The target is a DUF1330 domain-containing protein from unclassified Paracoccaceae.

Target sequence: MRGVLMKKAYGIVVYESILDEAKLEAYVELAPKAFDKYGAKFLTRGYPSVLKENARNERTVVVEFPSVEQAEAFYESDEYQLALEALGDGAVRSYKICEAF

Starting nanobody, numbered sequentially: QVQLVESGGGSVQAGGSLRLSCAASGSVSWIEALGWFRQAPGKEREGVAALNVVSGSTYYANSVKGRFTVSLDNAKNTVYLQMNSLKPEDTALYYCAAVFYFNGPPLSASTYKYWGQGTQVTVSA

In silico complex, binder last:
């Protein structure tokens, strides 16, 4: 059935504070396995090049998943939960999943 | 896990040029920075050039500014070091390095976690 497409979904993550660099380093070593398994494509990851209005210089990630179902399954996966355990209280971040148009 | 494989080294006369390549495989989408380092016999490893993969910013050691250029081909997951106006002092084993969380000085070896095996560059007087 051509022409019927699942809507993509975006994980949007902003690191409001980084409290323990070693925990964040441990997280980034574990997380790739989970992201790879669920078809993730990073659109940006790092610090903003430009800040406007009330924006803060906060580490920001946008990742694309094939669907909202895959994005949520990724978050709840055993692999990603292990990465989150390593992150622990090393950062305060917001994590949103938004569906594409 | 990232694997890095350098190539393009060789022998050249002073004033010549070489182009080094570093092919990355594995979790390459996680790389935030790539760097080139070198180690001459009896000396410590030193940073030569680096590239922030997201911003495109480049960094160079003073000893190579204007002569060396780092660049990235995202389609091939390959970083290059174009070395022009080579000098005998550039003789060294050249290493490619990568890191997932770029949070340190761009030309410090401690900033990077993944390393290639190196490619030899020899510049004759």
């Amino acid at each position: 059935m051509r022409g019927v497409l699942m809507k993509k979904a975006y994980g949007i993550v902003v690191y409001e504070s980084i409290l323990d660099e070693a925990k964040l380093e441990a997280y980034v070593e574990l997380a790739p396995k989970a992201f790879d398994k669920y078809g993730a494509k990073f659109l940006t990851r790092g610090y903003p090049s430009v800040l406007k209005e009330n924006a803060r210089n906060e580490r920001t990630v946008v990742v694309e998943f094939p669907s909202v179902e895959q994005a949520e399954a990724f978050y709840e996966s055993d692999e990603y939960q292990l990465a989150l355990e390593a992150l622990g209280d090393g950062a305060v971040r917001s994590y949103k999943i938004c569906e594409a148009f | 896990q990232v694997q890095l494989v350098e190539s393009g080294g060789g022998s050249v006369q002073a004033g010549g040029s070489l182009r080094l390549s570093c092919a990355a495989s594995g979790s390459v989408s996680w790389i935030e920075a790539l760097g080139w380092f070198r180690q001459a016999p009896g000396k410590e490893r030193e940073g030569v050039a680096a590239l922030n993969v997201v911003s495109g910013s480049t960094y160079y050691a003073n000893s190579v500014k204007g002569r060396f250029t780092v660049s990235l081909d995202n389609a091939k997951n390959t970083v290059y070091l174009q070395m022009n106006s080579l000098k005998p002092e550039d003789t060294a084993l050249y290493y490619c390095a990568a890191v997932f969380y770029f949070n340190g000085p761009p030309l410090s070896a401690s900033t990077y976690k993944y390393w290639g095996q190196g490619t030899q560059v020899t510049v004759s007087a």

All structures and binding effects here are computed, not measured.

Q: True or false: F100A/Y114H changes the starting nanobody's predicted binding very little.

A: False; predicted binding deteriorates sharply, with no reliable pose. In the binder's CDR3, F100 lay against target V28 and P32, its backbone hydrogen-bonding to R45, while Y114 hydrogen-bonded to target E29. Both new side chains are smaller, but their effects cannot be separated. The starting design remains the baseline.

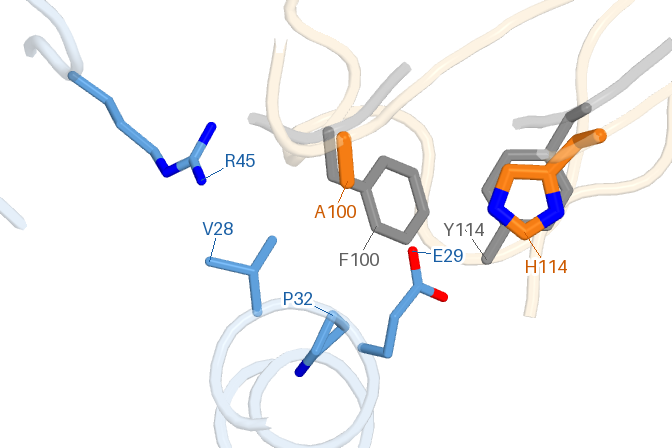
F100A/Y114H near target V28, E29, P32 and R45, with old side chains gray, new ones orange and target residues blue. Here and below, any dashes link polar atoms that lie close in one sampled model; the text follows the consensus of the predictions, so the two can differ.

Q: Is W30S/F100P predicted to bind more tightly or more loosely than the baseline?

A: Far more loosely, and no convincing pose emerges. The binder's W30, in CDR1, covered target V28, A31, P32, F35, F42 and R45. Serine offers little to this largely nonpolar patch, and proline at 100 removes an aromatic ring and constrains the backbone. Either could be responsible.

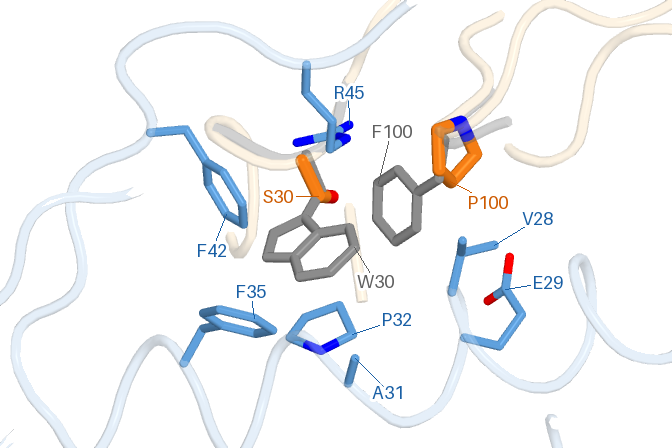
W30S/F100P overlaid on the baseline pose, near target V28, P32, F35, F42 and R45.

Q: Is K113R harmful or helpful to the modelled complex?

A: Neither; it is roughly neutral and is not kept. Arginine preserves this CDR3 position's salt bridge with target E25 and adds packing there, while binder Y101 loses touch with target V28. Either positive side chain seems to serve.

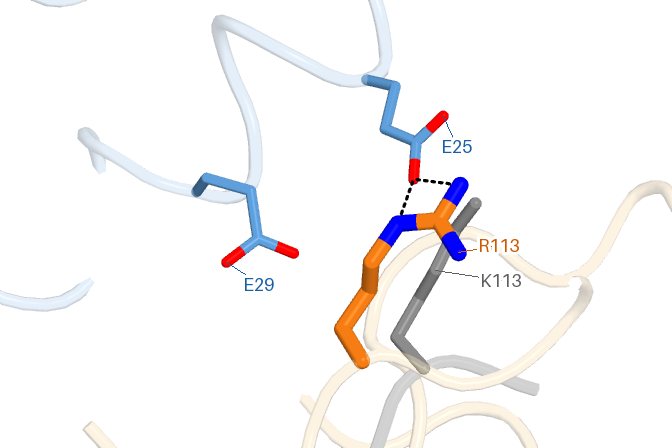
K113R beside target E25 and E29.

Q: Which better describes F100E in the predictions: a stronger binder than the baseline, or a weaker one?

A: A much weaker one, with no dependable pose. This lone replacement puts a charge where the binder's ring met target V28 and P32, suggesting that the spot needs nonpolar cover.

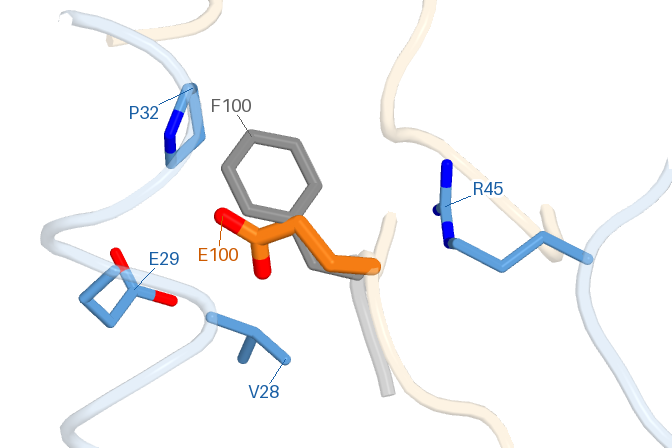
F100E overlaid on the baseline pose, near target V28, E29, P32 and R45.

Q: Would S27F be expected to help or hurt the interaction?

A: Help. The binder's S27, in CDR1, only grazed target P32 and D36. Phenylalanine settles against P32, K33 and D36, probably burying helix surface that serine left exposed. This variant becomes the baseline.

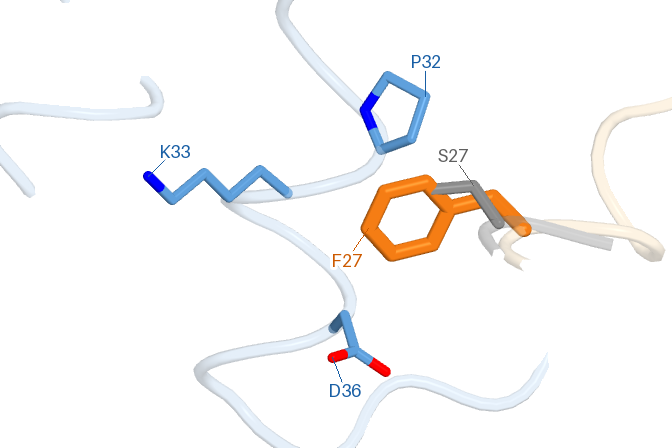
S27F beside target P32, K33 and D36.

Q: Does W30M/V54T/F100Y weaken or strengthen the predicted grip?

A: It strengthens it, and all three replacements carry forward. In the binder's CDR2, V54 scarcely reached target R45; T54 rests against it and hydrogen-bonds to its backbone. M30 keeps target P32, F42 and R45 but gives up V28, A31 and F35. Y100 keeps P32 and R45 but leaves V28.

Binder F27 trades target K33 for F35, A40 and F42, perhaps using room vacated by tryptophan. Binder Y101 loses its packing with target E21, and Y114 its hydrogen bond to E29. No single replacement can take the credit.

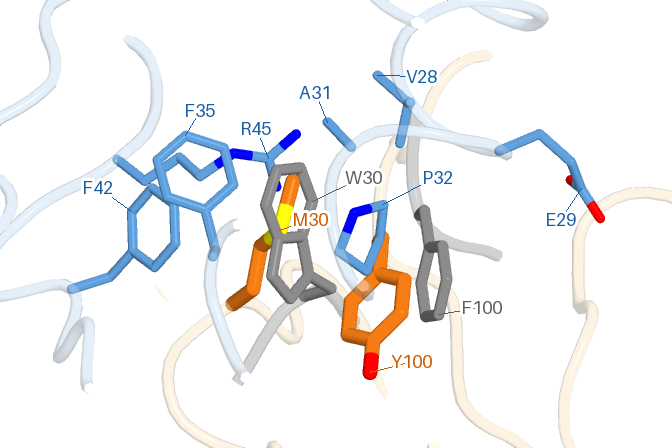
W30M and F100Y near target V28, P32, F35, F42 and R45.

Q: True or false: T54E/Y100L leaves predicted binding close to the baseline.

A: False; predicted binding falls steeply. Binder E54 still touches target R45 but loses threonine's backbone hydrogen bond and forms no salt bridge. L100 keeps its backbone bond to R45 but shifts from target P32 to E29. Binder S29 also loses its hydrogen bond to the backbone of target F42. Regained polar contacts from binder K113 and Y114 apparently cannot compensate.

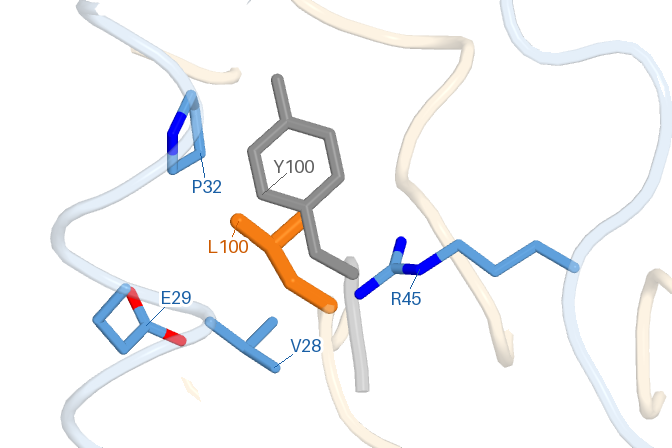
Y100L near target V28, E29, P32 and R45.

Q: Relative to the baseline, is V28T/A109P a tighter or a looser binder in the model?

A: Tighter, and it becomes the baseline. Neither binder position, 28 in CDR1 or 109 in CDR3, touches the target consistently before or after, and binder F27 loses target A40. The contacts do not explain the gain; an effect on loop shape is one possibility.

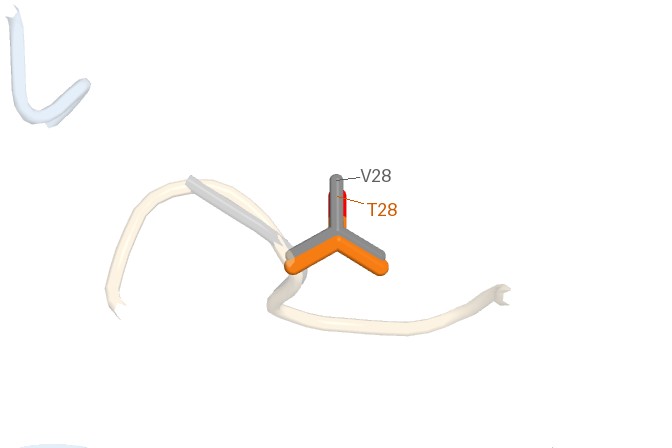
V28T, with no target residue close enough to draw.

Q: Is S29V/E32A/T54F predicted to be harmful or helpful?

A: Very harmful; the pose becomes uncertain. Binder S29 lay against target K41 and F42 and hydrogen-bonded to the F42 backbone, binder E32 formed salt bridges with target R45 and R59, and T54 bonded to the R45 backbone. All three polar side chains become nonpolar together, so the blame cannot be assigned.

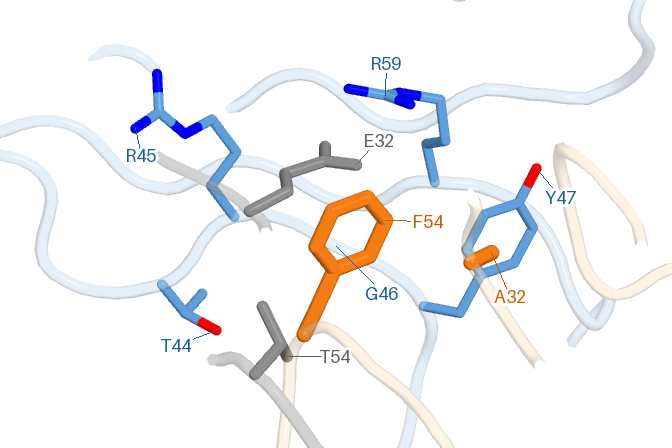
T54F and E32A near target T44, R45, Y47 and R59.

Q: Is T54F alone modelled as a stronger or a weaker binder than the baseline?

A: A weaker one, though less drastically than the previous trial. The ring spreads along target F42, L43, T44 and R45, but the hydrogen bond to the R45 backbone disappears, and binder S29 and E32 lose packing. A small hydroxyl side chain seems to suit this strand better than extra bulk.

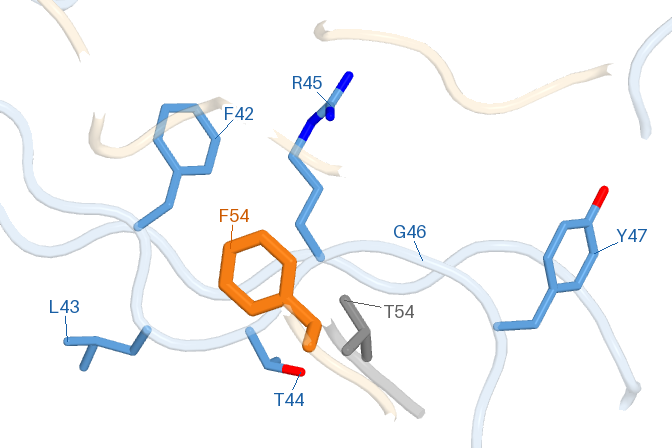
T54F beside target F42, L43, T44 and R45.

Q: Would Y101D help or hurt the predicted interaction?

A: Hurt, severely, leaving no trustworthy pose. The binder's Y101, in CDR3, hydrogen-bonded to target E21 and nestled among E21, L24, E25, V28 and R59. Aspartate probably cannot fill that space, and it brings negative charge toward the target's glutamates.

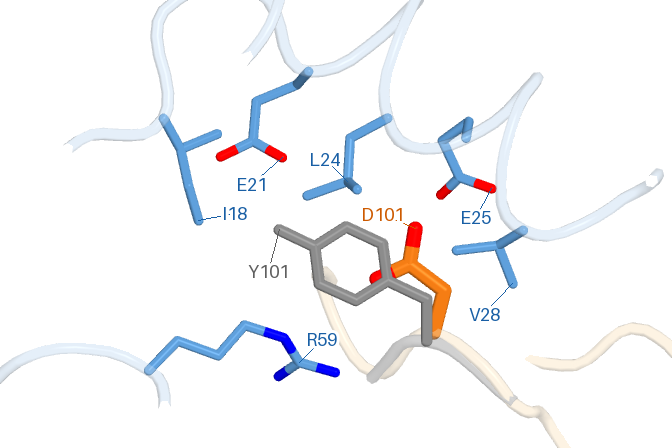
Y101D overlaid on the baseline pose, near target E21, L24, E25, V28 and R59.

Q: Does F27E weaken or strengthen the computed grip?

A: It weakens it greatly. Binder F27 covered target P32, F35, D36 and F42; glutamate keeps only P32 and sits near the similarly charged D36. Neighboring binder S29 loses its bond to the target F42 backbone. Lost burial and repulsion probably outweigh the contacts gained by binder Y100 and Y114.

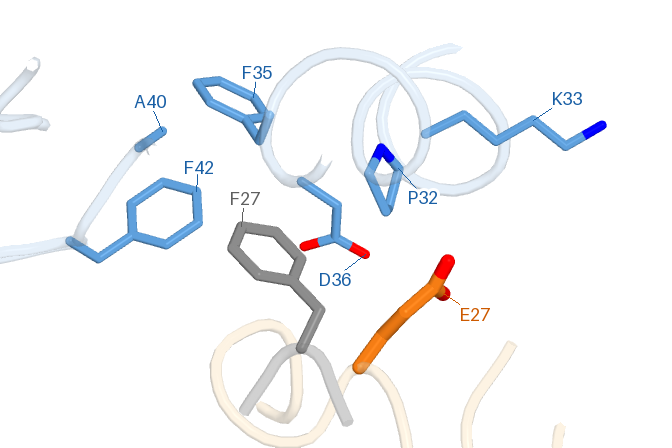
F27E near target P32, F35, D36 and F42.

Q: True or false: S29T/Y100L/Y101W has little effect on predicted binding.

A: False; predicted binding drops sharply, and no pose is credible. Threonine adds a branch where binder S29 met target K41 and F42, leucine removes the ring against target P32, and tryptophan lacks the hydroxyl Y101 could offer target E21. Any of these might matter.

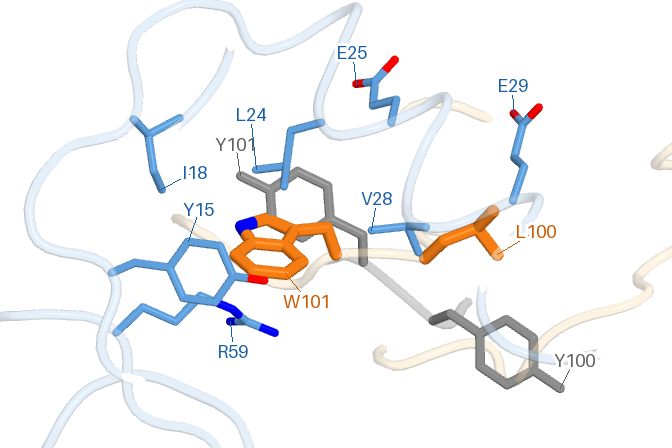
Y101W and Y100L near target L24, E25, V28, E29 and R59.

Q: Is F27S/M30S expected to bind more tightly or more loosely than the baseline?

A: Much more loosely. Binder S27 hydrogen-bonds to target D36 but gives up the ring's packing. S30 keeps target P32 and its backbone bond to R45, yet loses packing against F42 and R45. Binder S29 and Y100 lose their bonds to target F42 and R45, respectively. New polar contacts seem a poor exchange for nonpolar cover.

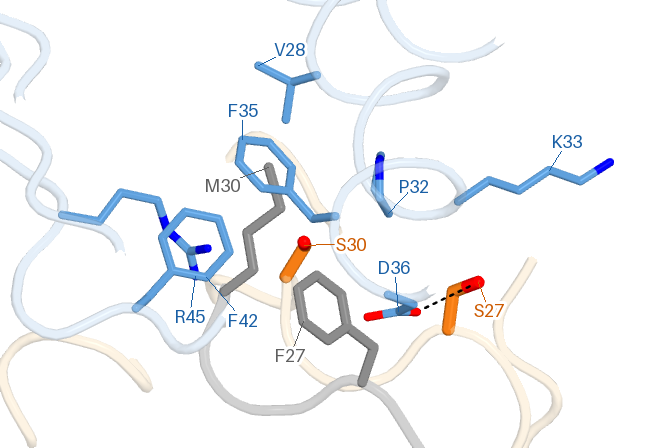
M30S and F27S near target P32, F35, D36, F42 and R45.

Q: Is Y100W/Y101S/K113R harmful or helpful in the predictions?

A: Very harmful, with no settled pose. Binder K113 had no persistent contact in this baseline, and K113R was neutral earlier. Suspicion therefore falls on the larger ring beside target P32, the loss of Y101's reach to target E21 and L24, or both.

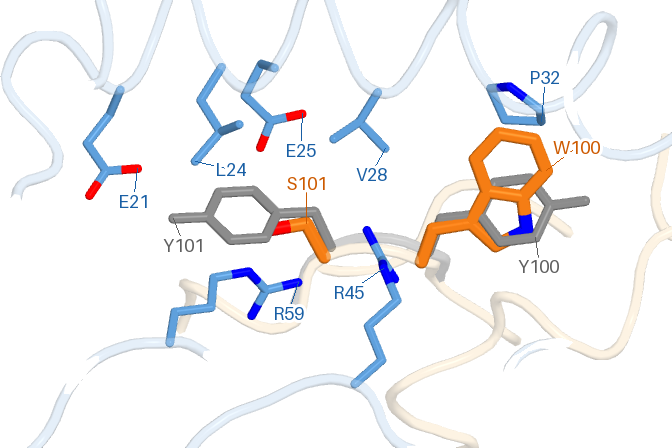
Y101S and Y100W overlaid on the baseline pose, near target E21, L24, V28, P32 and R45.

Q: Is F27Y/S29G/Y100D predicted to be a stronger binder than the baseline, or a weaker one?

A: A far weaker one, again without a reliable pose. In the binder, Y27 adds a hydroxyl to the ring that met target F35 and F42, G29 removes the serine side chain beside target F42, and D100 puts a charge by target P32. The last resembles F100E but is not isolated here.

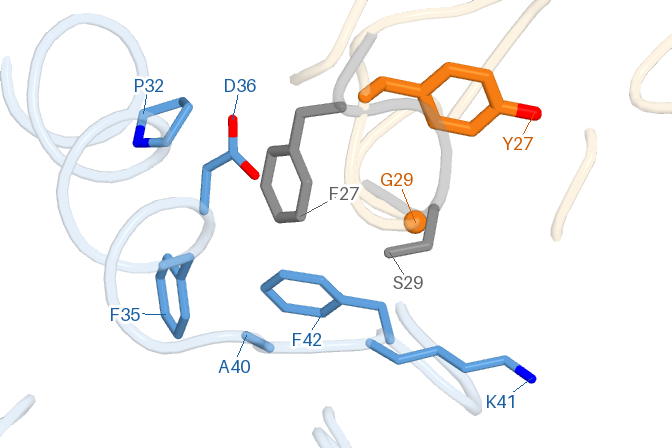
F27Y and S29G overlaid on the baseline pose, near target P32, F35, D36, K41 and F42.

The best design overall carries S27F/V28T/W30M/V54T/F100Y/A109P. It is predicted to bind far better than the start, through a confidently modelled interface.

Final sequence: QVQLVESGGGSVQAGGSLRLSCAASGFTSMIEALGWFRQAPGKEREGVAALNVTSGSTYYANSVKGRFTVSLDNAKNTVYLQMNSLKPEDTALYYCAAVYYFNGPPLSPSTYKYWGQGTQVTVSA

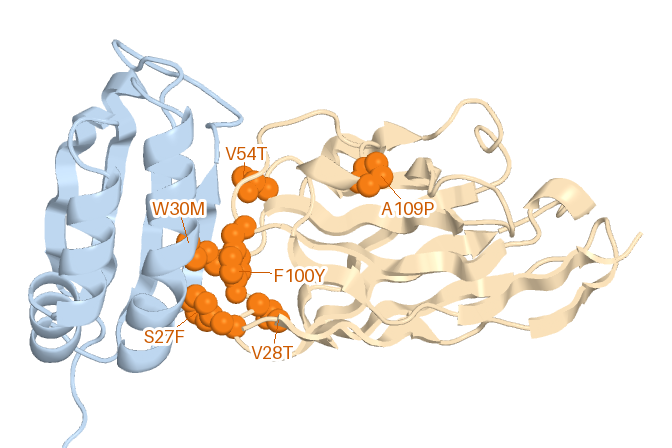
The final complex, with the target pale blue, the binder pale orange and side chains that differ from the start as orange spheres.

The predictions favor nonpolar cover over target P32, F35 and F42, supplied by binder F27 and M30, with phenylalanine or tyrosine at binder 100 also against P32. They favor small hydroxyl side chains, binder S29 and T54, bonding to the target backbone at F42 and R45. Target R45 also bonds to the binder backbone at 30 and 100 and, along with R59, pairs with the acidic binder E32, although that residue is never tested alone. Binder Y101 lies along the target helix from E21 to V28 and joins N103 in hydrogen-bonding to E21. Binder T28 and P109 help as a pair, for reasons that remain unclear.

The predictions argue against acidic side chains at binder 27, 100 or 101, a bulky ring at 54, and shrinking 27 and 30 together to serine.